# Side-chain replacements in a minibinder against a MORN repeat variant

A phenylalanine projected from a strand of the target, a MORN repeat variant from Actinomycetes, and met aromatic side chains of a 75-residue minibinder. All structures and changes in binding described here were predicted by computation, and none was measured.

Target sequence: MRVEYDEVETETDLRVTYQGELFTGEVVERSPQGQIIAVTTYFKGIEDGPSAEWYPSGERRAEGSARYGTAVGVHEEWHRNGNPANRVQFDDQGRMLNCQRWAEDGTPIESYVAQG

Starting binder: MSELEEMIRKFAEKLGLTKRQVNELLIIVRPIEENPEAKRRIREILEEGLEALALHYLKYWIYKIFKRILMGYLD

Co-folded model of the target and the binder:
């Protein structure tokens, strides 16, 4: 089930509801011009599953995933030209294992690897 | 709009957060507005801590860390 962000409510405990019920499915955000700029997946009101973002011009901007509110796996961001901008790997508790950043031309800027 | 909400929106703009992410932060911060000490501490974090975090982490992780800090004041 996919709904628009304007159709959901965010409760004070940050759970998301649709028509009074905890939402399971995808929530879509749009630019003022109607282009999809974000999709977030929920299970019973909490972020769970894949998410993605796009620039309003249509290029991918970010991708990641969560397990019931916790970031897991690889989260990636891209420059508008499609080159990588940021990459973070999370463990299954949402801790950062490493991260990398790049300039628009692909030049590495920074990297970090967590110890242990 | 309060000073703290305005600072949160500027923070969100710098990081390019989605409407959802901004709204979550605003929901958390509204009860904190009534606590002068928490408000002062958050202002300090936004003014001094944000630059240090931005040097080492991508926007999603910074957002998650800041959200966790804010939620700590709701206890």
């Amino acid at each position: 089930m996919r709904v628009e962000y304007d159709e959901v409510e965010t409760e004070t405990d940050l759970r998301v509801t649709y028509q009074g019920e905890l939402f399971t499915g995808e929530v879509v955000e749009r630019s003022p011009q109607g282009q999809i700029i974000a999709v977030t997946t929920y299970f019973k009101g909490i972020e769970d599953g894949p998410s993605a973002e796009w620039y309003p011009s249509g290029e991918r901007r970010a991708e990641g995933s969560a397990r019931y509110g916790t970031a897991v796996g690889v989260h990636e961001e891209w420059h508008r030209n499609g080159n990588p901008a940021n990459r973070v790997q999370f463990d299954d508790q949402g801790r950062m294992l490493n991260c990398q950043r790049w300039a628009e031309d692909g030049t590495p800027i920074e990297s970090y690897v967590a110890q242990g | 709009m309060s000073e703290l909400e305005e600072m949160i929106r500027k923070f969100a703009e710098k990081l390019g957060l989605t409407k959802r992410q901004v709204n979550e932060l605003l929901i958390i911060v509204r009860p904190i507005e009534e606590n002068p000490e928490a408000k002062r501490r958050i202002r300090e974090i936004l003014e001094e801590g944000l630059e240090a975090l931005a040097l080492h982490y991508l926007k999603y992780w910074i957002y998650k860390i800041f959200k966790r800090i804010l939620m700590g004041y709701l206890d």

At the start, the binder's second helix lay against target Tyr5, Leu14 and Glu29. Its fourth helix and the preceding loop covered target His75, Val88, Met96 and the phenylalanine, Phe90. Each trial made replacements in the best design so far, the incumbent, and was judged against it.

## 1. Gly16Pro + Leu58Pro

Within the binder, the Gly16Pro + Leu58Pro change increased predicted affinity for the target. Loop position 16 traded a backbone hydrogen bond to target Arg61 for packing against it. In the loop before helix 4, Leu58 had touched target His75, Glu77, Asn86 and Val88; Pro58 lay against Asn86, Cys99 and Arg101, while binder Tyr57 reached target Tyr112.

Proline restricts the backbone and may have steadied either loop, though neither replacement was tested alone. Both were carried forward.

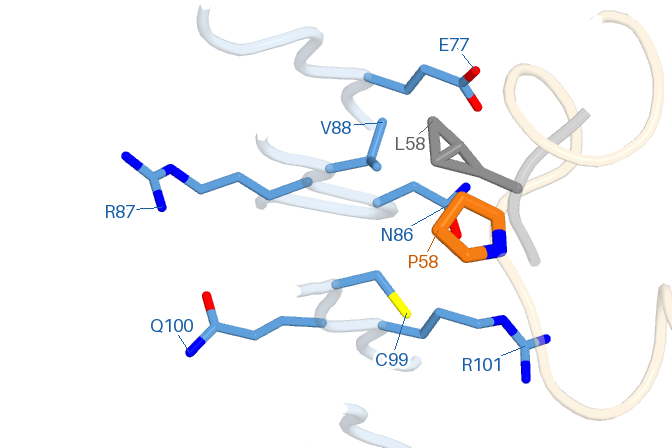
Leu58Pro near target Asn86, Cys99 and Arg101, with the old side chain gray, the new one orange and target residues blue. Throughout, dashed lines are the polar contacts of just the one model drawn; the text follows the consensus of the predictions, so the two can differ.

## 2. Tyr60Glu + Trp61Val

The computed outcome of Tyr60Glu + Trp61Val was no real change in binding. On helix 4, Tyr60 had covered target Ala71, His75 and Phe90, of which glutamate kept only His75. Val61 retained tryptophan's contact with target Met96 and added Val88, and binder Lys59 formed a salt bridge with target Glu53. Gains may have offset losses, and the incumbent stayed.

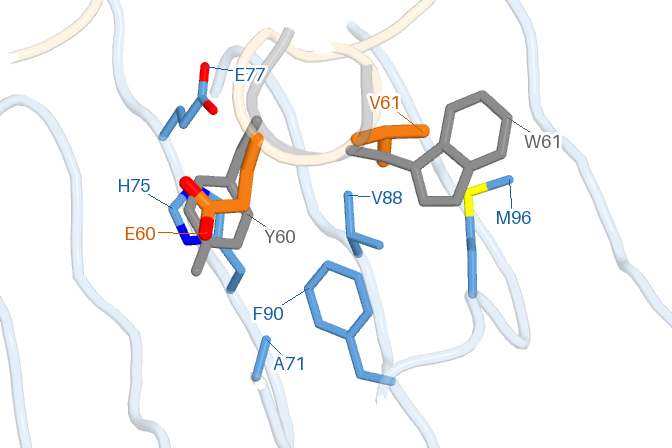
Tyr60Glu + Trp61Val beside target His75, Val88, Phe90 and Met96.

## 3. His56Tyr + Tyr57Gly

With His56Tyr + Tyr57Gly, predicted affinity worsened. Position 56, ending helix 3, only grazed the target with either side chain. Glycine removed the loop's ring from target Met96 and Tyr112, and binder Pro58 lost target Arg101. Lost packing and a looser loop were plausible causes.

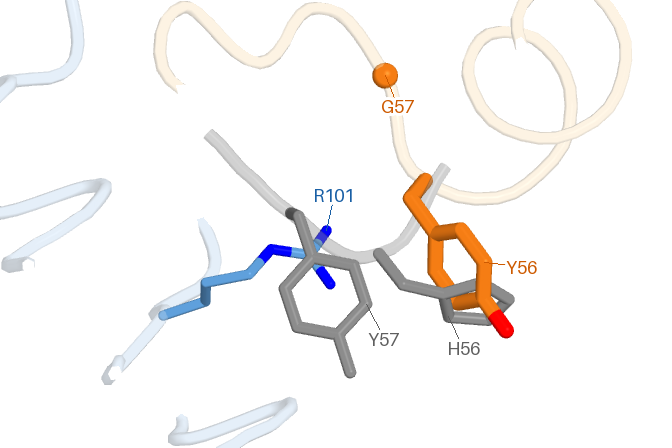
His56Tyr + Tyr57Gly near target Arg101, with the old binder laid onto the new pose.

## 4. Lys59Tyr

The Lys59Tyr change decreased the binder's modelled affinity. On helix 4, lysine had merely brushed target Asn86, whereas tyrosine rested on Glu77. Elsewhere, binder Arg20 lost its packing against target Thr40. A positive charge may have suited the neighborhood of target Glu53 and Glu77 better than a bulky ring.

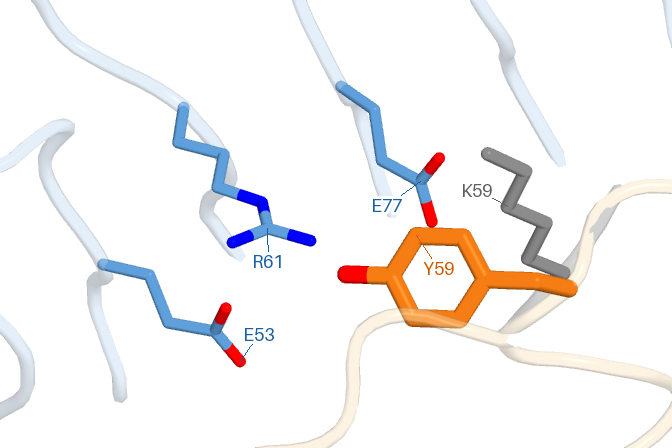
Lys59Tyr among target Glu53, Arg61 and Glu77.

## 5. Lys64Val

The outcome of Lys64Val was a predicted gain in binding. This helix 4 lysine had skimmed target Gly69 and Ala71. Valine settled against target Phe90, and binder Arg68 gained a hydrogen bond to the backbone of target Gln93. A compact nonpolar group probably covered the aromatic ring better than a flexible, charged one. The variant became the incumbent.

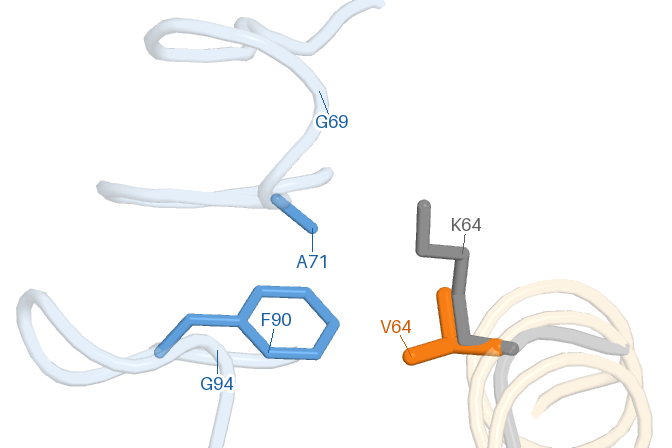
Lys64Val with target Gly69, Ala71 and Phe90.

## 6. Leu55Met + Pro58Ala

Next came Leu55Met + Pro58Ala, and expected affinity worsened. Position 55, on helix 3, kept its backbone hydrogen bond to target Arg101. Pro58 had fitted against target Asn86, Val88, Cys99 and Arg101, but alanine reached only Asn86, making loss of the proline ring the likelier cause.

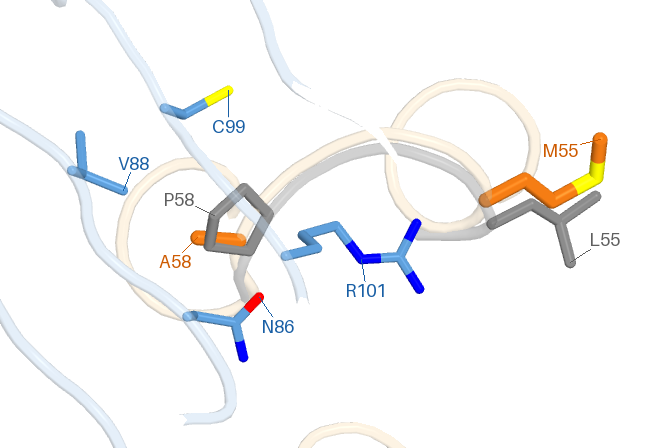
Leu55Met + Pro58Ala near target Asn86, Val88, Cys99 and Arg101.

## 7. His56Leu + Pro58Phe

Within the binder, His56Leu + Pro58Phe greatly decreased predicted affinity. In this incumbent, His56 hydrogen-bonded to target Glu110 and made a backbone hydrogen bond with Arg101; leucine kept neither. Phe58 met target Glu77 and Asn86, leaving proline's other partners, and binder Tyr57 lost target Met96 and Tyr112. Together the replacements appeared to unseat the loop.

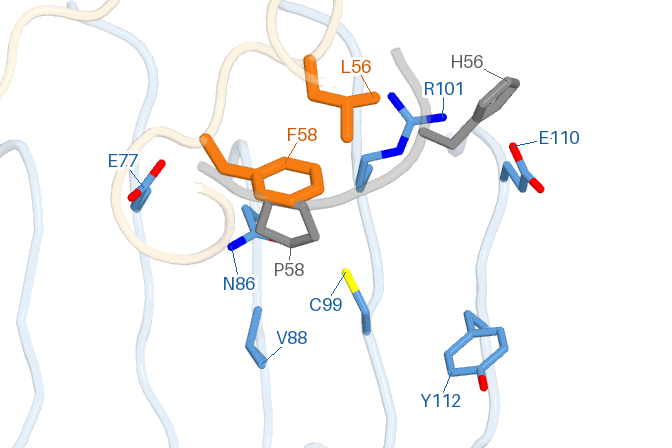
His56Leu + Pro58Phe with target Glu77, Asn86, Arg101 and Glu110.

## 8. Arg20Glu + Tyr57Pro

The modelled outcome of Arg20Glu + Tyr57Pro was a large loss of binding. Arg20, on helix 2, had engaged target Tyr5, Glu29 and Thr40 and formed a salt bridge with Glu47. Binder Tyr57 had covered target Met96, Cys99 and Tyr112. The variant could not be placed reliably, so charge repulsion and lost aromatic packing remained conjectures.

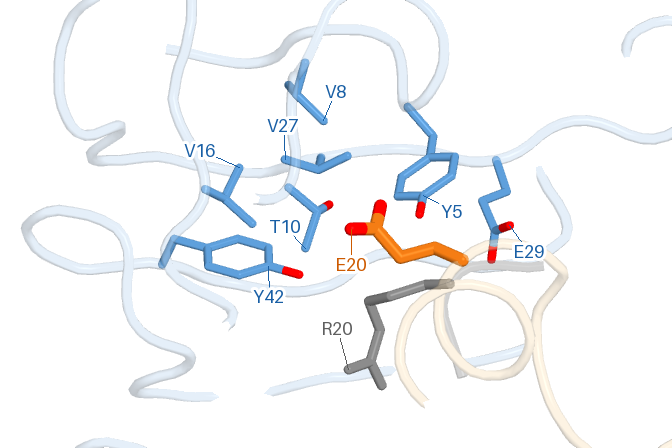
Arg20Glu laid onto the earlier design's pose, near target Tyr5, Glu29 and Tyr42.

## 9. Thr18Ser + Tyr57Leu

After Thr18Ser + Tyr57Leu, computed affinity worsened sharply. Loop residue Thr18 had leaned on target Glu53, whereas serine only grazed Glu29. Leu57 kept target Tyr112 but lost Met96 and Cys99, and binder His56 lost its hydrogen bond to target Glu110. Either replacement could have contributed.

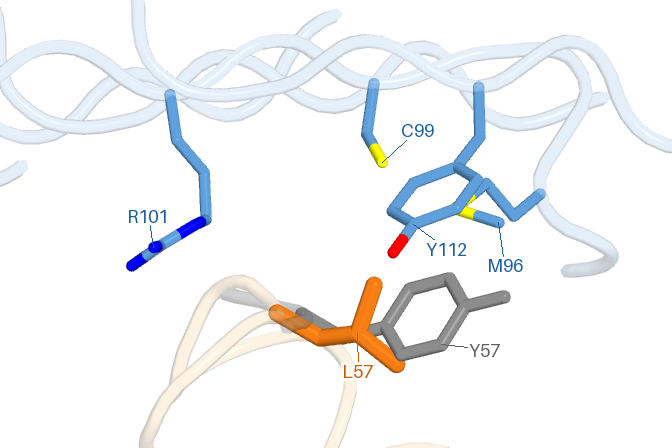
Tyr57Leu beside target Met96, Cys99 and Tyr112.

## 10. Tyr57Asp

The Tyr57Asp change greatly decreased the binder's predicted affinity. Aspartate gave up target Met96, Cys99 and Tyr112 for a marginal contact with Arg101, and the bond from binder His56 to target Glu110 again disappeared. This trial isolated position 57, suggesting that a short, charged group could not substitute for a broad ring on this largely nonpolar patch.

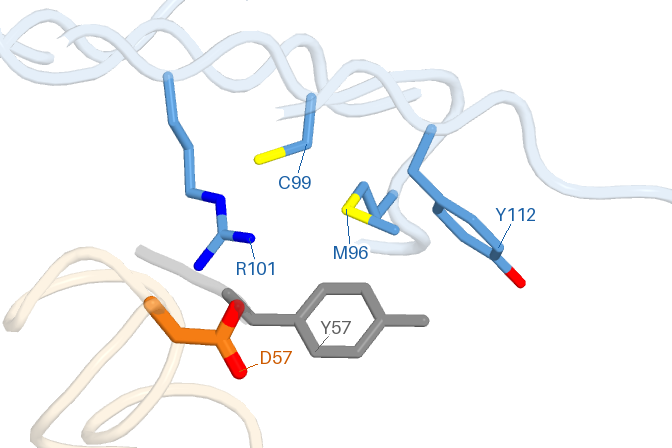
Tyr57Asp with target Met96, Cys99, Arg101 and Tyr112.

## 11. Arg20Tyr + Tyr60Asn

The outcome of Arg20Tyr + Tyr60Asn was a large predicted loss of binding. The replacements removed the charge paired with target Glu47 and the ring lying on target His75 and Phe90. No dependable arrangement emerged to show new contacts. Since position 60 had tolerated glutamate in trial 2, suspicion fell more on losing Arg20.

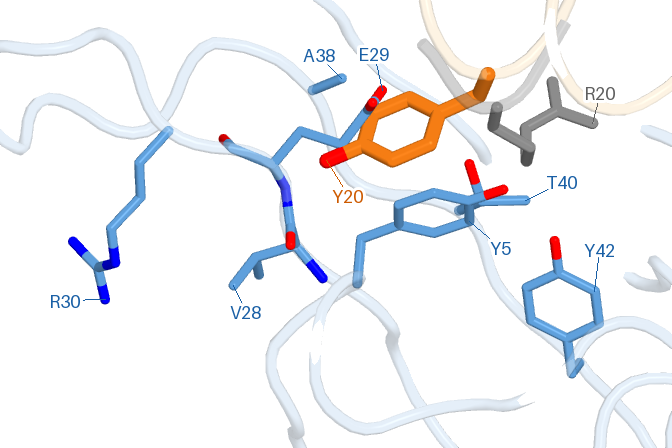
Arg20Tyr laid onto the earlier design's pose, near target Tyr5, Glu29 and Thr40.

## 12. Ile28Glu + Tyr57Phe

With Ile28Glu + Tyr57Phe, modelled affinity worsened. Phe57 preserved tyrosine's packing against target Met96, Cys99 and Tyr112, and position 28, on helix 2, still touched target Leu14. The contacts therefore left the result unexplained. A charge beside leucine might have been costly, as might the missing hydroxyl.

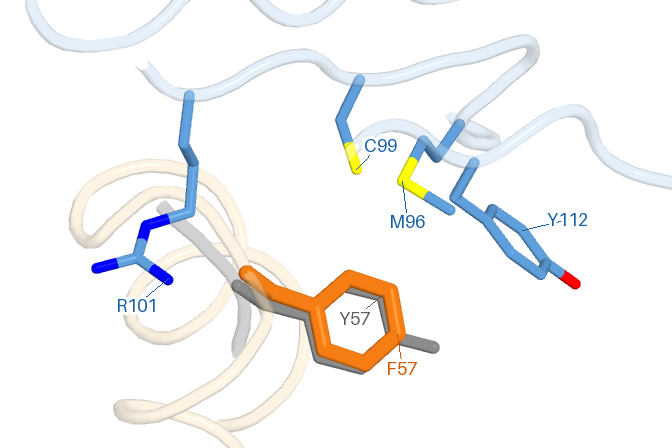
Tyr57Phe beside target Met96, Cys99 and Tyr112.

## 13. Tyr57Leu + Pro58Ala

Within the binder, Tyr57Leu + Pro58Ala decreased expected affinity steeply. Leu57 left target Met96 and Tyr112 and only skimmed Asn86, Cys99 and Arg101. Of proline's target partners, Ala58 retained just Asn86. Shrinking both neighbors probably deprived the loop of its close fit to the strands.

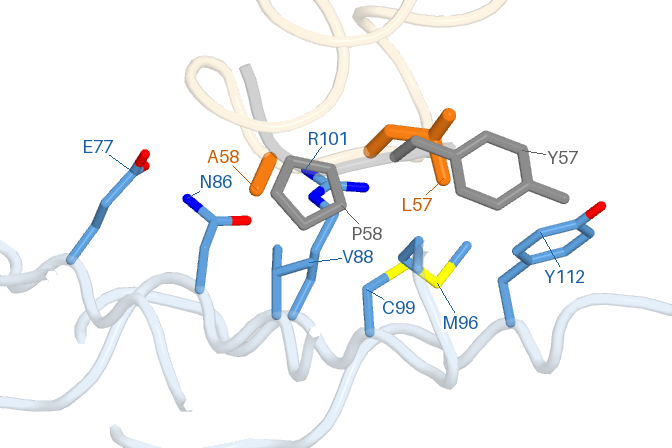
Tyr57Leu + Pro58Ala among target Asn86, Met96, Cys99 and Tyr112.

## 14. Ile28Glu + Lys67Arg

The computed outcome of Ile28Glu + Lys67Arg was a large loss of binding. Position 28 still rested on target Leu14, which position 67, on helix 4, scarcely reached before or after. Farther away, binder His56 lost its bond to target Glu110, and binder Tyr57 lost target Cys99. Glutamate beside a nonpolar residue was again suspect, but the local contacts did not explain the size of the effect.

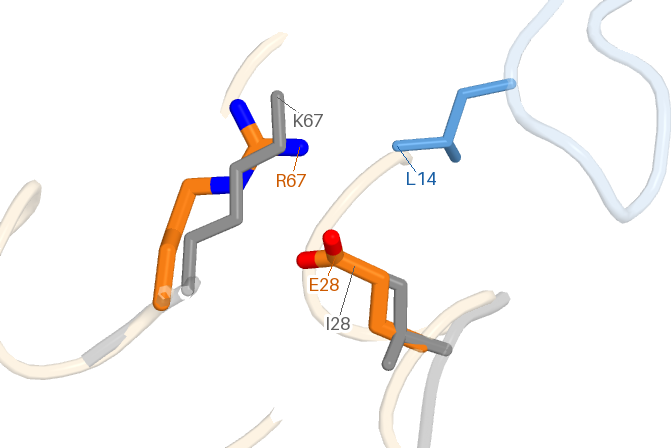
Ile28Glu + Lys67Arg around target Leu14.

## 15. Tyr60Ile

With Tyr60Ile, predicted affinity was about maintained. Isoleucine kept target His75 and Phe90 and exchanged Ala71 for Val88, while binder Lys59 gained a salt bridge with target Glu53. An aromatic ring seemed dispensable here. The incumbent stayed, keeping its tyrosine.

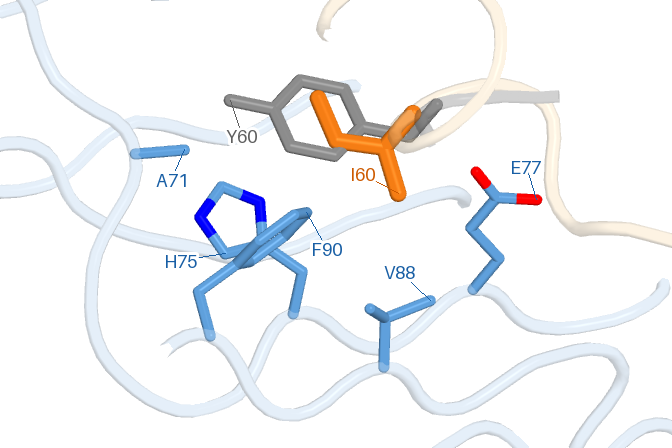
Tyr60Ile with target Ala71, His75, Val88 and Phe90.

## 16. Pro58Lys + Lys67Arg

The Pro58Lys + Lys67Arg change greatly decreased the binder's modelled affinity. Position 67 remained at the fringe of target Leu14. Lys58 replaced proline's close packing with glancing contacts to target Glu77 and Asn86. Binder Leu55 and His56 lost hydrogen bonds to target Arg101 and Glu110, respectively, suggesting a disturbance that spread along the backbone.

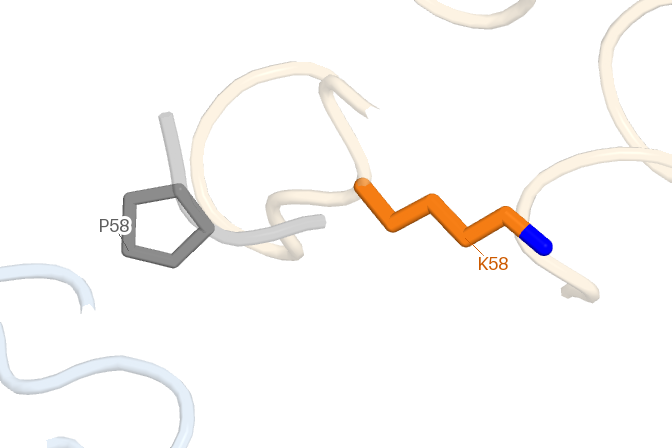
Pro58Lys with the old binder laid onto the new pose and no target residue near enough to draw.

## 17. Val22Lys + Tyr57Ile

The predicted outcome of Val22Lys + Tyr57Ile was a large loss of binding. Position 22, on helix 2, had no lasting target contact in either form. Ile57 lost target Met96, Cys99 and Tyr112 and hardly reached Arg101. As with leucine, nonpolar character alone seemed insufficient, although Lys22 might also have affected the binder's fold.

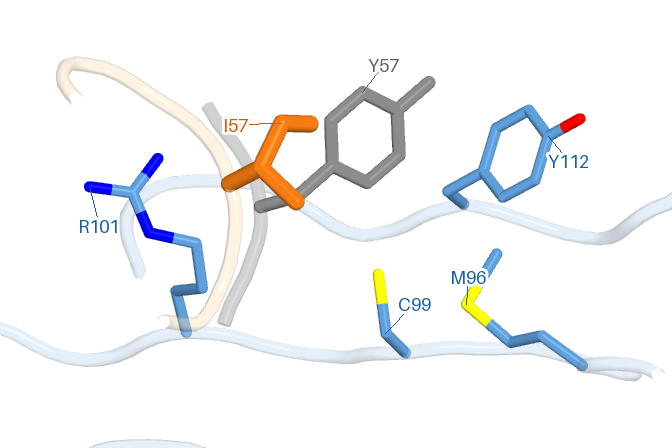
Tyr57Ile near target Met96, Cys99, Arg101 and Tyr112.

## 18. Leu55Lys + Tyr60Ile

With Leu55Lys + Tyr60Ile, predicted affinity improved. Ile60 again met target His75, Val88 and Phe90, and binder Lys59 again paired with target Glu53. Position 55 lost its backbone hydrogen bond to target Arg101 and kept only a light touch.

Because Tyr60Ile alone had been neutral, the gain seemed to require Lys55, by itself or in combination, though the contacts did not show why. Both replacements were carried forward.

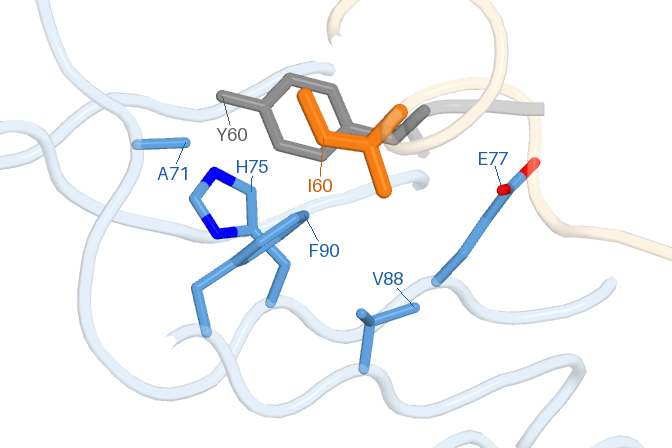
Tyr60Ile beside target His75, Val88 and Phe90.

## 19. Ile28Val + Arg68Leu

Within the binder, Ile28Val + Arg68Leu decreased computed affinity. Val28 still touched target Leu14, with a smaller side chain. On helix 4, Arg68 had hydrogen-bonded to the backbone of target Gln93, whereas leucine found no regular partner. The missing bond, thinner packing or both could have been responsible, and the incumbent stayed.

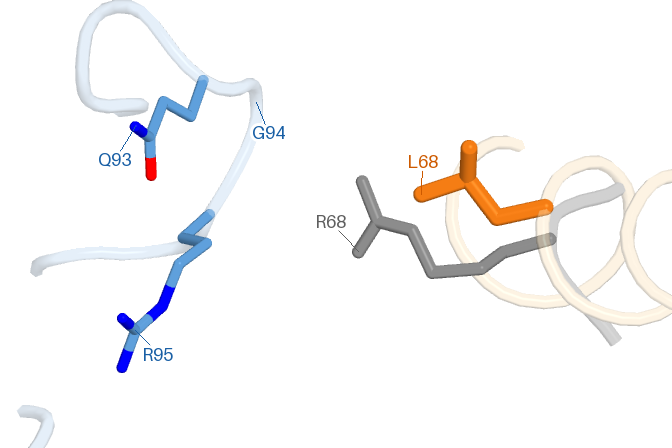
Arg68Leu near target Gln93, Gly94 and Arg95.

## The final design and the target's preferences

The best design came from trial 18 and carried Gly16Pro + Leu55Lys + Leu58Pro + Tyr60Ile + Lys64Val. Its predicted binding was far better than the start's, and its interface was modelled with confidence.

Final binder: MSELEEMIRKFAEKLPLTKRQVNELLIIVRPIEENPEAKRRIREILEEGLEALAKHYPKIWIYVIFKRILMGYLD

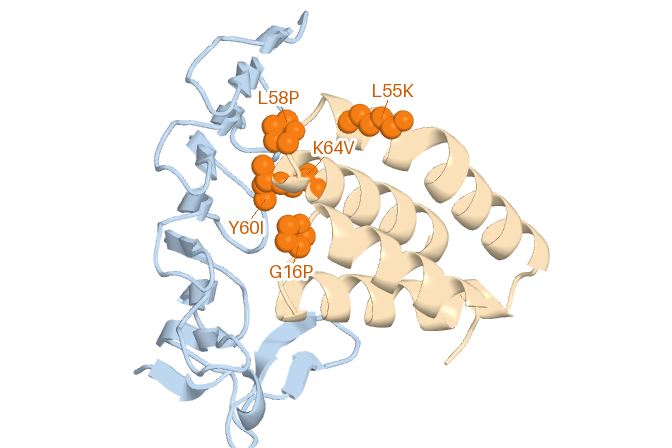
The final complex, with the target pale blue, the binder pale orange and side chains that differ from the start as orange spheres.

The predictions favored an aromatic ring followed by proline in the loop before helix 4. In the final model, binder Tyr57 lay on target Met96, and binder Pro58 on target Asn86, Val88 and Cys99. Beside them, binder His56 hydrogen-bonded to target Arg101 and Glu110.

Along helix 4, they favored a compact nonpolar residue at 64 against target Phe90 and lysine at 59 near target Glu53. Binder position 60 was more tolerant, and lysine at 55 was favored alongside isoleucine there. Less certainly, since only paired replacements tested them, they favored keeping binder Arg20 against target Glu47, binder Ile28 against target Leu14 and binder Arg68 within reach of target Gln93.

The changes to avoid in the binder, on these predictions, were small, charged or aliphatic residues at 57, loss of proline at 58, tyrosine at 59, removal of arginine at 20 and a negative charge at 28.